Side-chain substitutions in a minibinder against alkylmercury lyase

The target is alkylmercury lyase from Actinomycetes: MELRVLAVPDCPNLPLLLHRLRRALPEALAGDVVVDTVRNEAQAARLGMHGSPTLLVDGRDPFAPSGDTPTGLASRTYRGADGHAEGAPSVAQLVDAVRSPRGGRTTAPPP

The starting minibinder is: MLRDAFLSLFRSPDGRPIYEQMAPPDEAGFLRAIAKARHFIRRPSTSPEMRAVMRDELRRLRVLLRRFRRREAAA

Predicted structure:
């Protein structure tokens, strides 16, 4: 499993995302997380950032609508269970995202 | 302090810790980031979680700014 976090340099919600991700990930996966700084629209398009911050799980954004979300540098909002807009997914949403796509267990076979 | 071993494991693609990669490139950048963190800490609508996160970010930025100023003075 590859975990990558994309953010613009001054994103105030990056620390929030990382804080929640710490709570969502088993410690064994922590060393596999890479954080990329995205500085322009071309990088956002190439890396698949749909607003800052973006989490990619195996190169896919688990929170984007399929196919139609534009890439870009804008601040991104996530909706919690009560419909409140926040700057990062909830811990529960992150746990679900790092498991298999439909709530199944993350399958990471031994090497 | 919310800085822990987990956050110290996060890396940029070049292998450097993100703690250093996320540092602003100059003093003006540090001051803007500090002001932004203070804004979130002061704003009544900021959630308790975000306020705690911003307090830790403010602490991190002040440490990094002190180190930045020492490096500039030595250059």
């Amino acid at each position: 499993m590859e975990l990558r976090v994309l953010a613009v340099p001054d994103c105030p919600n990056l620390p929030l995302l990382l804080h929640r991700l710490r709570r969502a990930l088993p410690e064994a996966l922590a060393g596999d997380v890479v954080v990329d700084t995205v500085r322009n629209e071309a990088q956002a398009a190439r890396l698949g950032m749909h607003g800052s911050p973006t989490l990619l799980v195996d190169g896919r954004d688990p929170f984007a609508p399929s196919g139609d979300t534009p890439t870009g540098l804008a601040s991104r909002t996530y909706r919690g269970a009560d419909g409140h807009a926040e700057g990062a997914p909830s811990v529960a949403q992150l746990v679900d995202a790092v498991r298999s796509p439909r709530g199944g267990r993350t399958t990471a076979p031994p090497p | 302090m919310l800085r822990d071993a987990f956050l110290s494991l996060f890396r940029s693609p070049d292998g450097r810790p993100i703690y250093e990669q996320m540092a602003p490139p100059d003093e003006a950048g540090f001051l803007r980031a500090i002001a932004k963190a203070r804004h979130f800490i002061r704003r009544p609508s900021t959630s308790p979680e975000m306020r705690a996160v911003m307090r830790d970010e403010l602490r991190r930025l002040r440490v990094l700014l002190r180190r930045f100023r020492r490096r500039e003075a030595a250059a």

All structures and binding outcomes described here are computed predictions, not measurements.

The first mutant, E49F+E57Y, alters helix 4 of the starting design, which is the baseline until a mutant outranks it. Binder E49 forms salt bridges with target R20 and R23 and lies against L16 and H19, while binder E57 touches target P15. The mutant is predicted to be a far weaker binder than the baseline. It cannot be placed reliably on the target. Loss of the salt bridges is a plausible cause, although the two substitutions are not separated here.

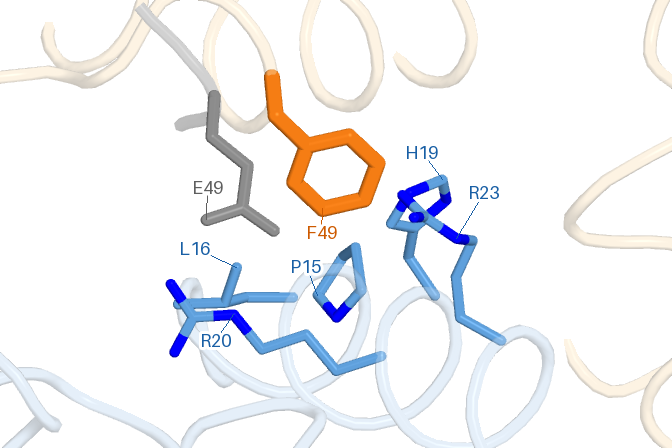
E49F with target P15, L16, H19, R20 and R23, showing the old side chain in gray, the new one in orange and target residues in blue. Throughout, dashed lines are the polar contacts of just the one model drawn; the text counts only contacts that most of the models share.

D4R+F40M changes binder D4, in helix 1 and without a lasting target contact, and F40, which rests on target P12 from helix 3. Predicted binding resembles that of the baseline, and neither substitution is kept. The arginine finds no steady partner, and the methionine only grazes target P12.

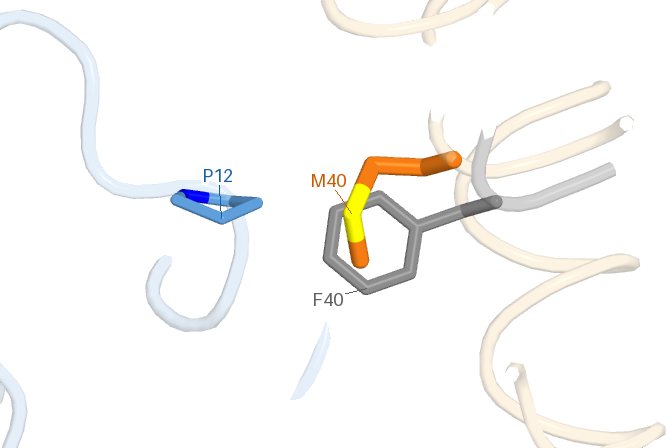
F40M beside target P12.

E57H replaces the helix 4 glutamate that touches target P15. Against the baseline, it is computed to bind more strongly, and it becomes the new baseline. The histidine still meets P15, while binder M22 loses contact with target L14. A largely neutral ring probably suits the nonpolar face of proline better than a carboxylate does.

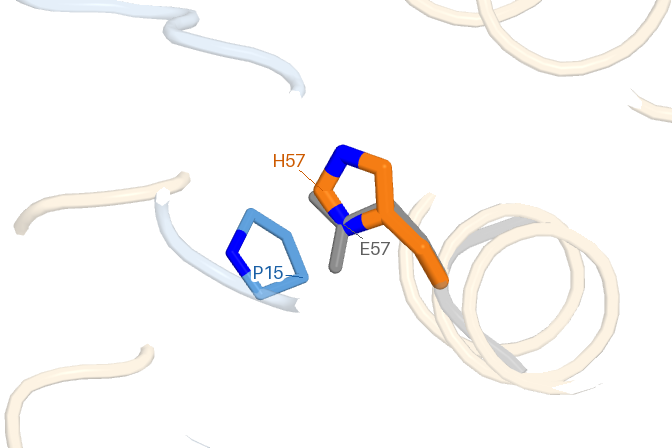
E57H beside target P15.

P13E changes a binder loop proline that lies against target strand residues V34 and D36. The calculations indicate that it disfavors complex formation. The glutamate gains a backbone hydrogen bond with target V35 but leaves V34 and sits close to the negative D36, and binder K36 loses a salt bridge to target D10. Charge repulsion and a looser loop may outweigh the new bond.

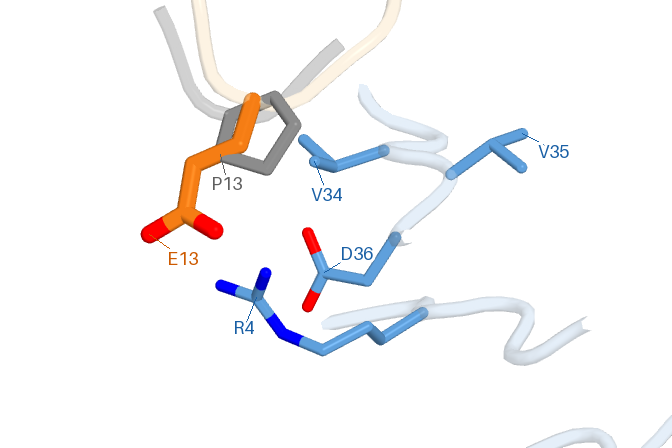
P13E with target R4, V34, V35 and D36.

E49Y replaces the binder glutamate that pairs with target R20 and R23. Predicted binding strength is far lower than for the baseline. No dependable bound arrangement emerges. An aromatic residue here is thus damaging by itself, which suggests that E49F could account for the first mutant's result.

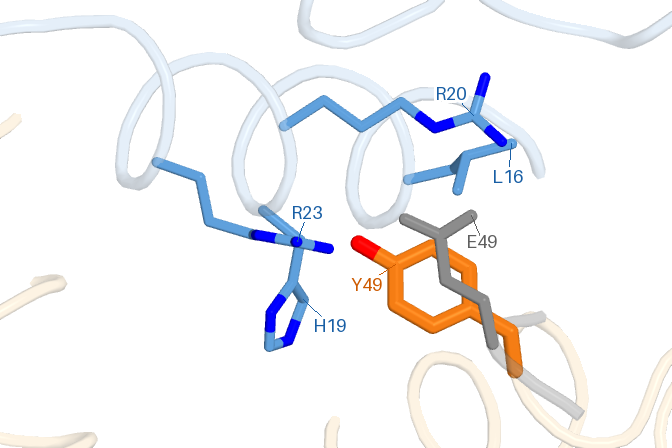
E49Y with target L16, H19, R20 and R23.

L9H alters a binder loop leucine touching target R22 and A30. Carrying it, the binder is expected to bind like the baseline, so leucine stays. Histidine keeps both contacts and adds a backbone hydrogen bond to target G31, without evident benefit. The position apparently accepts either side chain.

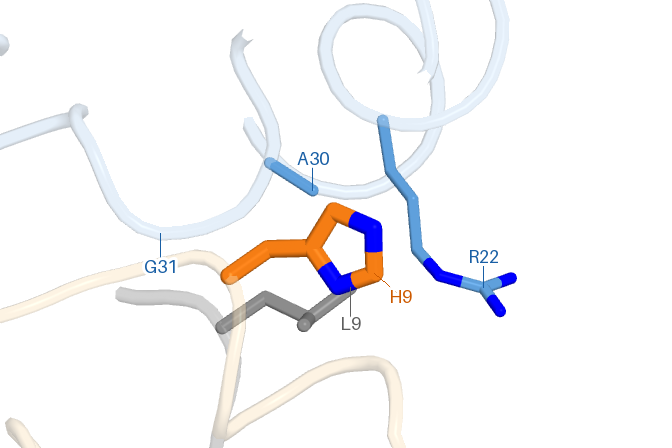
L9H with target R22, A30 and G31.

K36R exchanges the helix 3 lysine that pairs with target D10 and touches P12. The mutant is modelled as a binder comparable to the baseline and is not retained. Arginine preserves both interactions and adds a hydrogen bond to the D10 backbone, so either positive residue seems adequate.

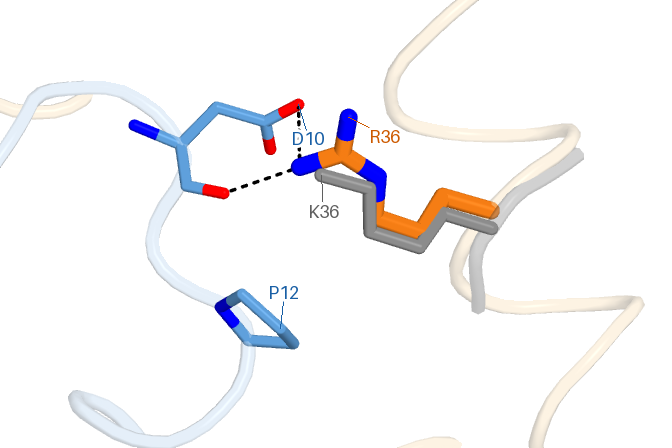
K36R with target D10 and P12.

I18W enlarges a helix 2 residue whose only target partner is V35. Its predicted binding surpasses that of the baseline, and it is carried forward with E57H. Tryptophan keeps V35 and reaches target L14 and L18, while binder F10 gains contacts with target R22 and A30. The broad indole ring probably covers hydrophobic surface between the target's helix and strand that isoleucine cannot span.

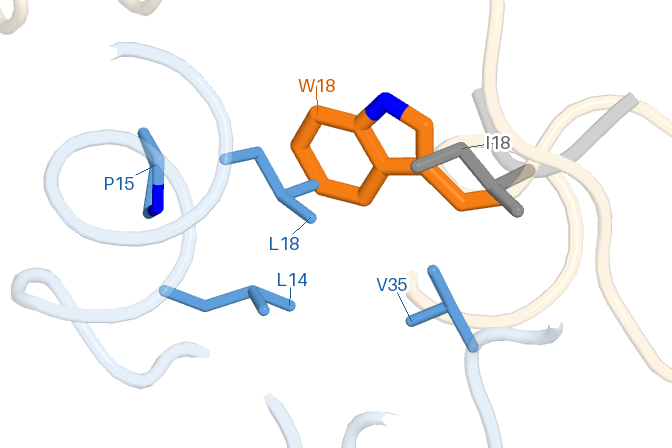
I18W with target L14, P15, L18 and V35.

W18R replaces that tryptophan, seated against target L14, L18 and V35. Relative to the baseline, predicted binding is weaker. The binder shifts, the arginine touches only target V34, and binder F10 loses target R22, A30 and V33. A long, charged side chain seems a poor replacement for a ring on this nonpolar patch.

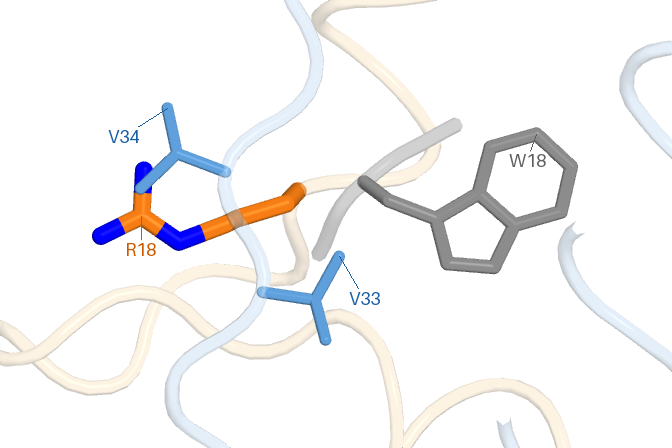
W18R with target V33 and V34, the old binder superimposed on the new pose.

V53L lengthens a helix 4 side chain nestled among target P15, L16 and H19. The calculations indicate that it strongly disfavors complex formation. Leucine retains L16 and H19, but both it and binder H57 lose target P15. The site appears to fit valine closely, so even a conservative substitution can disturb how the two helices meet.

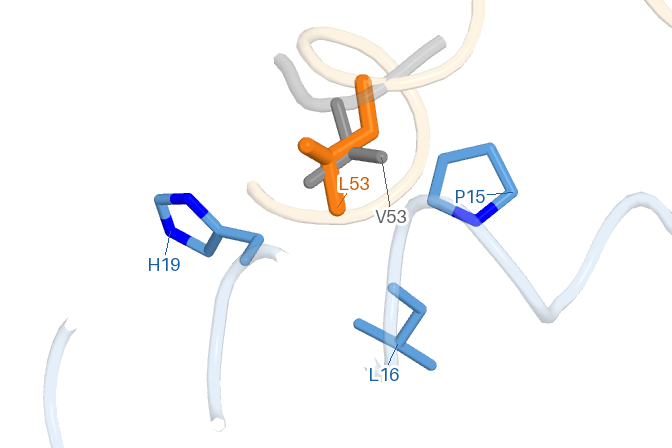
V53L with target P15, L16 and H19.

Q21L changes a helix 2 glutamine in light contact with target V35, D36, T37 and R39. Computed binding strength is lower than for the baseline. Leucine no longer reaches R39, binder M22 loses target T37, and binder F10 loses target A30. This largely polar edge may prefer a side chain capable of hydrogen bonding.

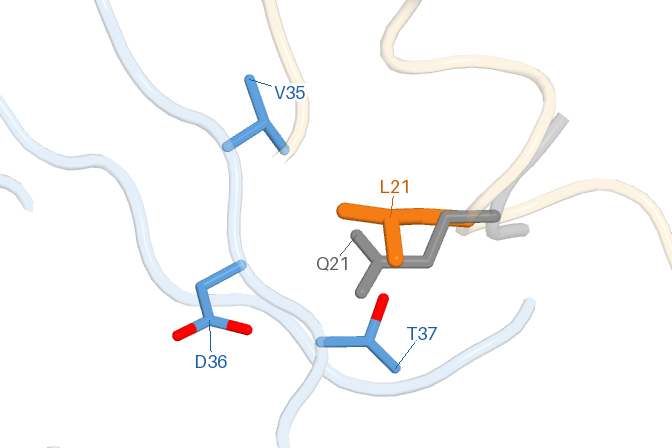
Q21L with target V35, D36 and T37.

P25D alters a binder loop residue with no persistent target contact. With this substitution, the binder is predicted to bind like the baseline, which stands. Aspartate also finds no partner, consistent with a position outside the interface.

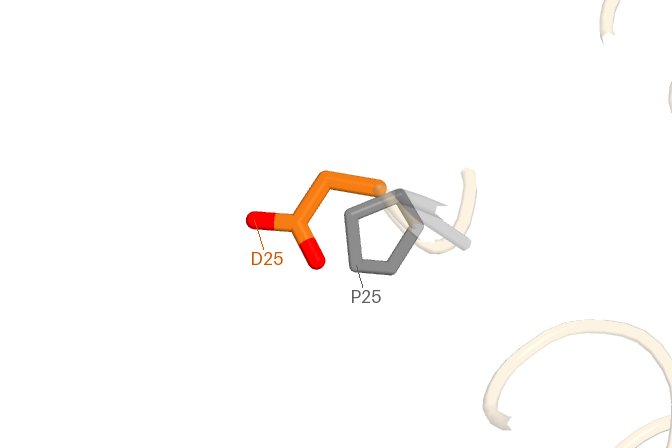
P25D, with no target residue near enough to draw.

E49R reverses the charge of binder E49, which in this baseline pairs with target R20, touches L16 and H19, and lies near E86. The result is a far weaker predicted binder. As with the aromatic replacements, its placement on the target is uncertain. Pairing with the target's arginines seems to matter much more than relieving repulsion from its E86.

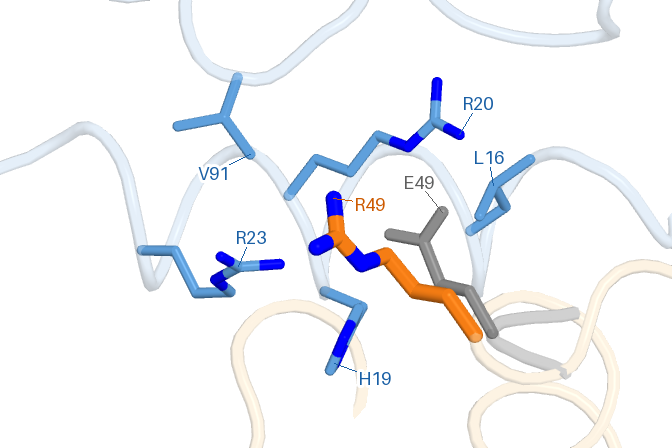
E49R superimposed on the earlier design's pose, with target L16, H19, R20, R23 and V91.

F10D replaces a binder loop phenylalanine lying among target L18, R22, A30 and V33. Its modelled binding trails that of the baseline. Aspartate holds none of these contacts, the binder shifts, and the backbone hydrogen bond between binder R11 and target V35 disappears. The ring probably anchors the loop alongside the target strand.

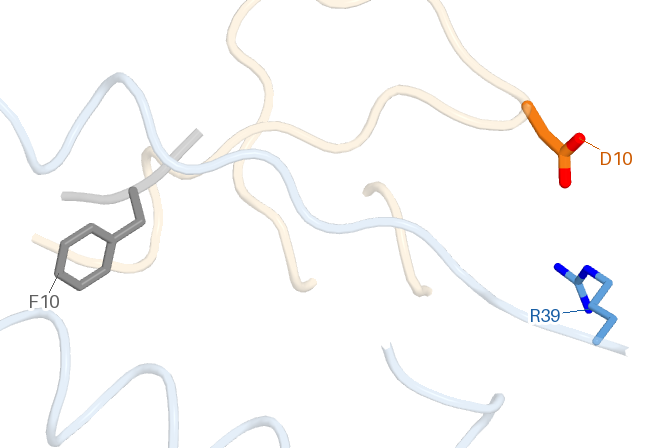
F10D with target R39, the old binder superimposed on the new pose.

P17G changes the loop proline just before helix 2, which has no stable target contact. Compared with the baseline, binding is predicted to be weaker. Glycine has no partner either, and small gains and losses elsewhere do not explain the result. Greater flexibility next to binder W18 is one possibility.

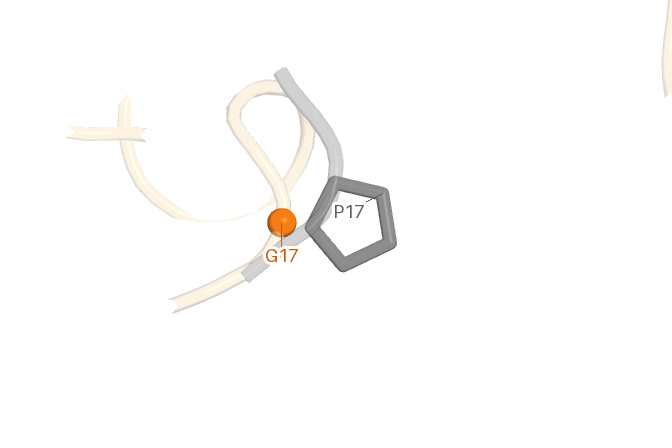
P17G, with no target residue near enough to draw.

W18K+A33Q replaces the tryptophan on target L14, L18 and V35, together with a helix 3 alanine that brushes target D10. The calculations indicate that the pair disfavors complex formation. Lysine leaves both leucines for target V33, V34 and V35, and binder R11 loses its backbone bond to target V35. Glutamine gains hydrogen bonds to target D10 and the P9 backbone. Uncovering the leucines is a likely cost, as in W18R, but the effect of A33Q is not isolated.

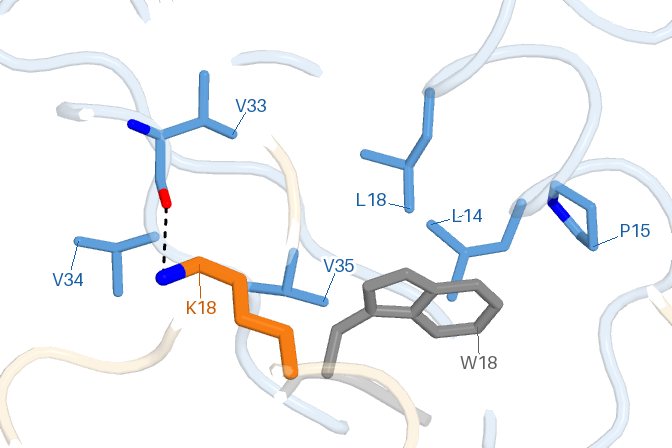
W18K with target L14, P15, L18, V33, V34 and V35.

F6L+F40W alters binder F6 in helix 1, which has no lasting target contact in this baseline, and F40, which rests on target P12. Predicted binding strength is higher than for the baseline, and both substitutions are kept. Leucine makes no steady contact, and tryptophan remains on P12. A larger ring may cover the proline more fully, but neither substitution can be credited alone.

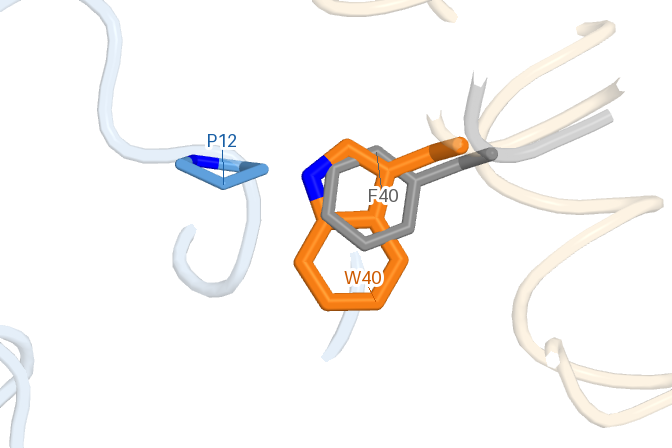
F40W beside target P12.

A33W places a large ring where the helix 3 alanine skims target D10. Carrying it, the binder is expected to bind far worse than the baseline. Tryptophan contacts target P9 and D10, binder M22 gains target P9, and binder L9 loses target R22. These changes do not readily explain so large a drop, though the added bulk may crowd the target loop.

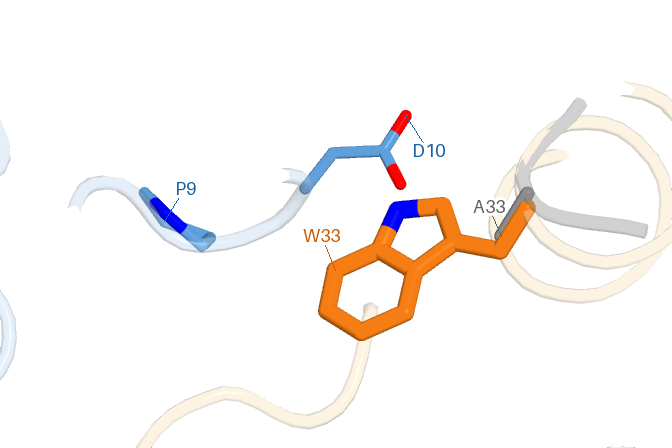
A33W with target P9 and D10.

The best design of the series carries F6L+I18W+F40W+E57H, has a confidently modelled interface, and is predicted to bind far better than the start: MLRDALLSLFRSPDGRPWYEQMAPPDEAGFLRAIAKARHWIRRPSTSPEMRAVMRDHLRRLRVLLRRFRRREAAA

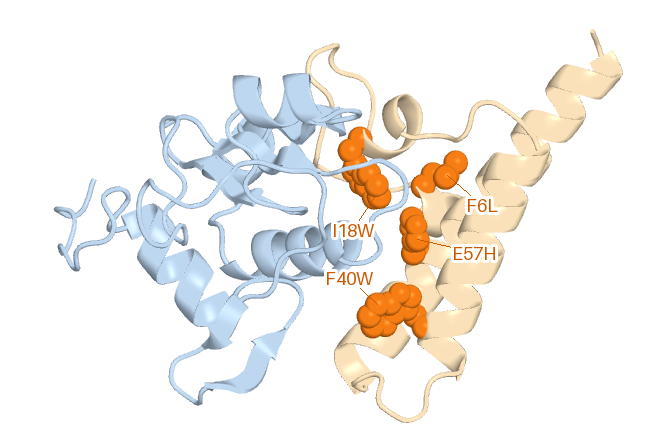
The whole final complex, with the target in pale blue, the binder in pale orange and the side chains that differ from the start as orange spheres.

For this target, the predictions favor a binder that covers nonpolar surface with rings. Binder W18 spans target L14, L18 and V35, and binder F10 lies against target L18, L21, R22 and V33, next to the backbone bond between binder R11 and target V35. Histidine at binder position 57 suits target P15, and tryptophan at 40, favored in combination with F6L, covers target P12. Helix 4 needs a compact valine at 53 and a glutamate at 49 facing target R20 and R23, whereas binder position 36 can offer target D10 either lysine or arginine.

The predictions also favor keeping the binder's loop prolines at 13 and 17 and its polar Q21. They argue against aromatic or positive residues at binder position 49, charged residues at 10 and 18, an acid at 13 beside target D36, a longer side chain at 53 and a bulky ring at 33.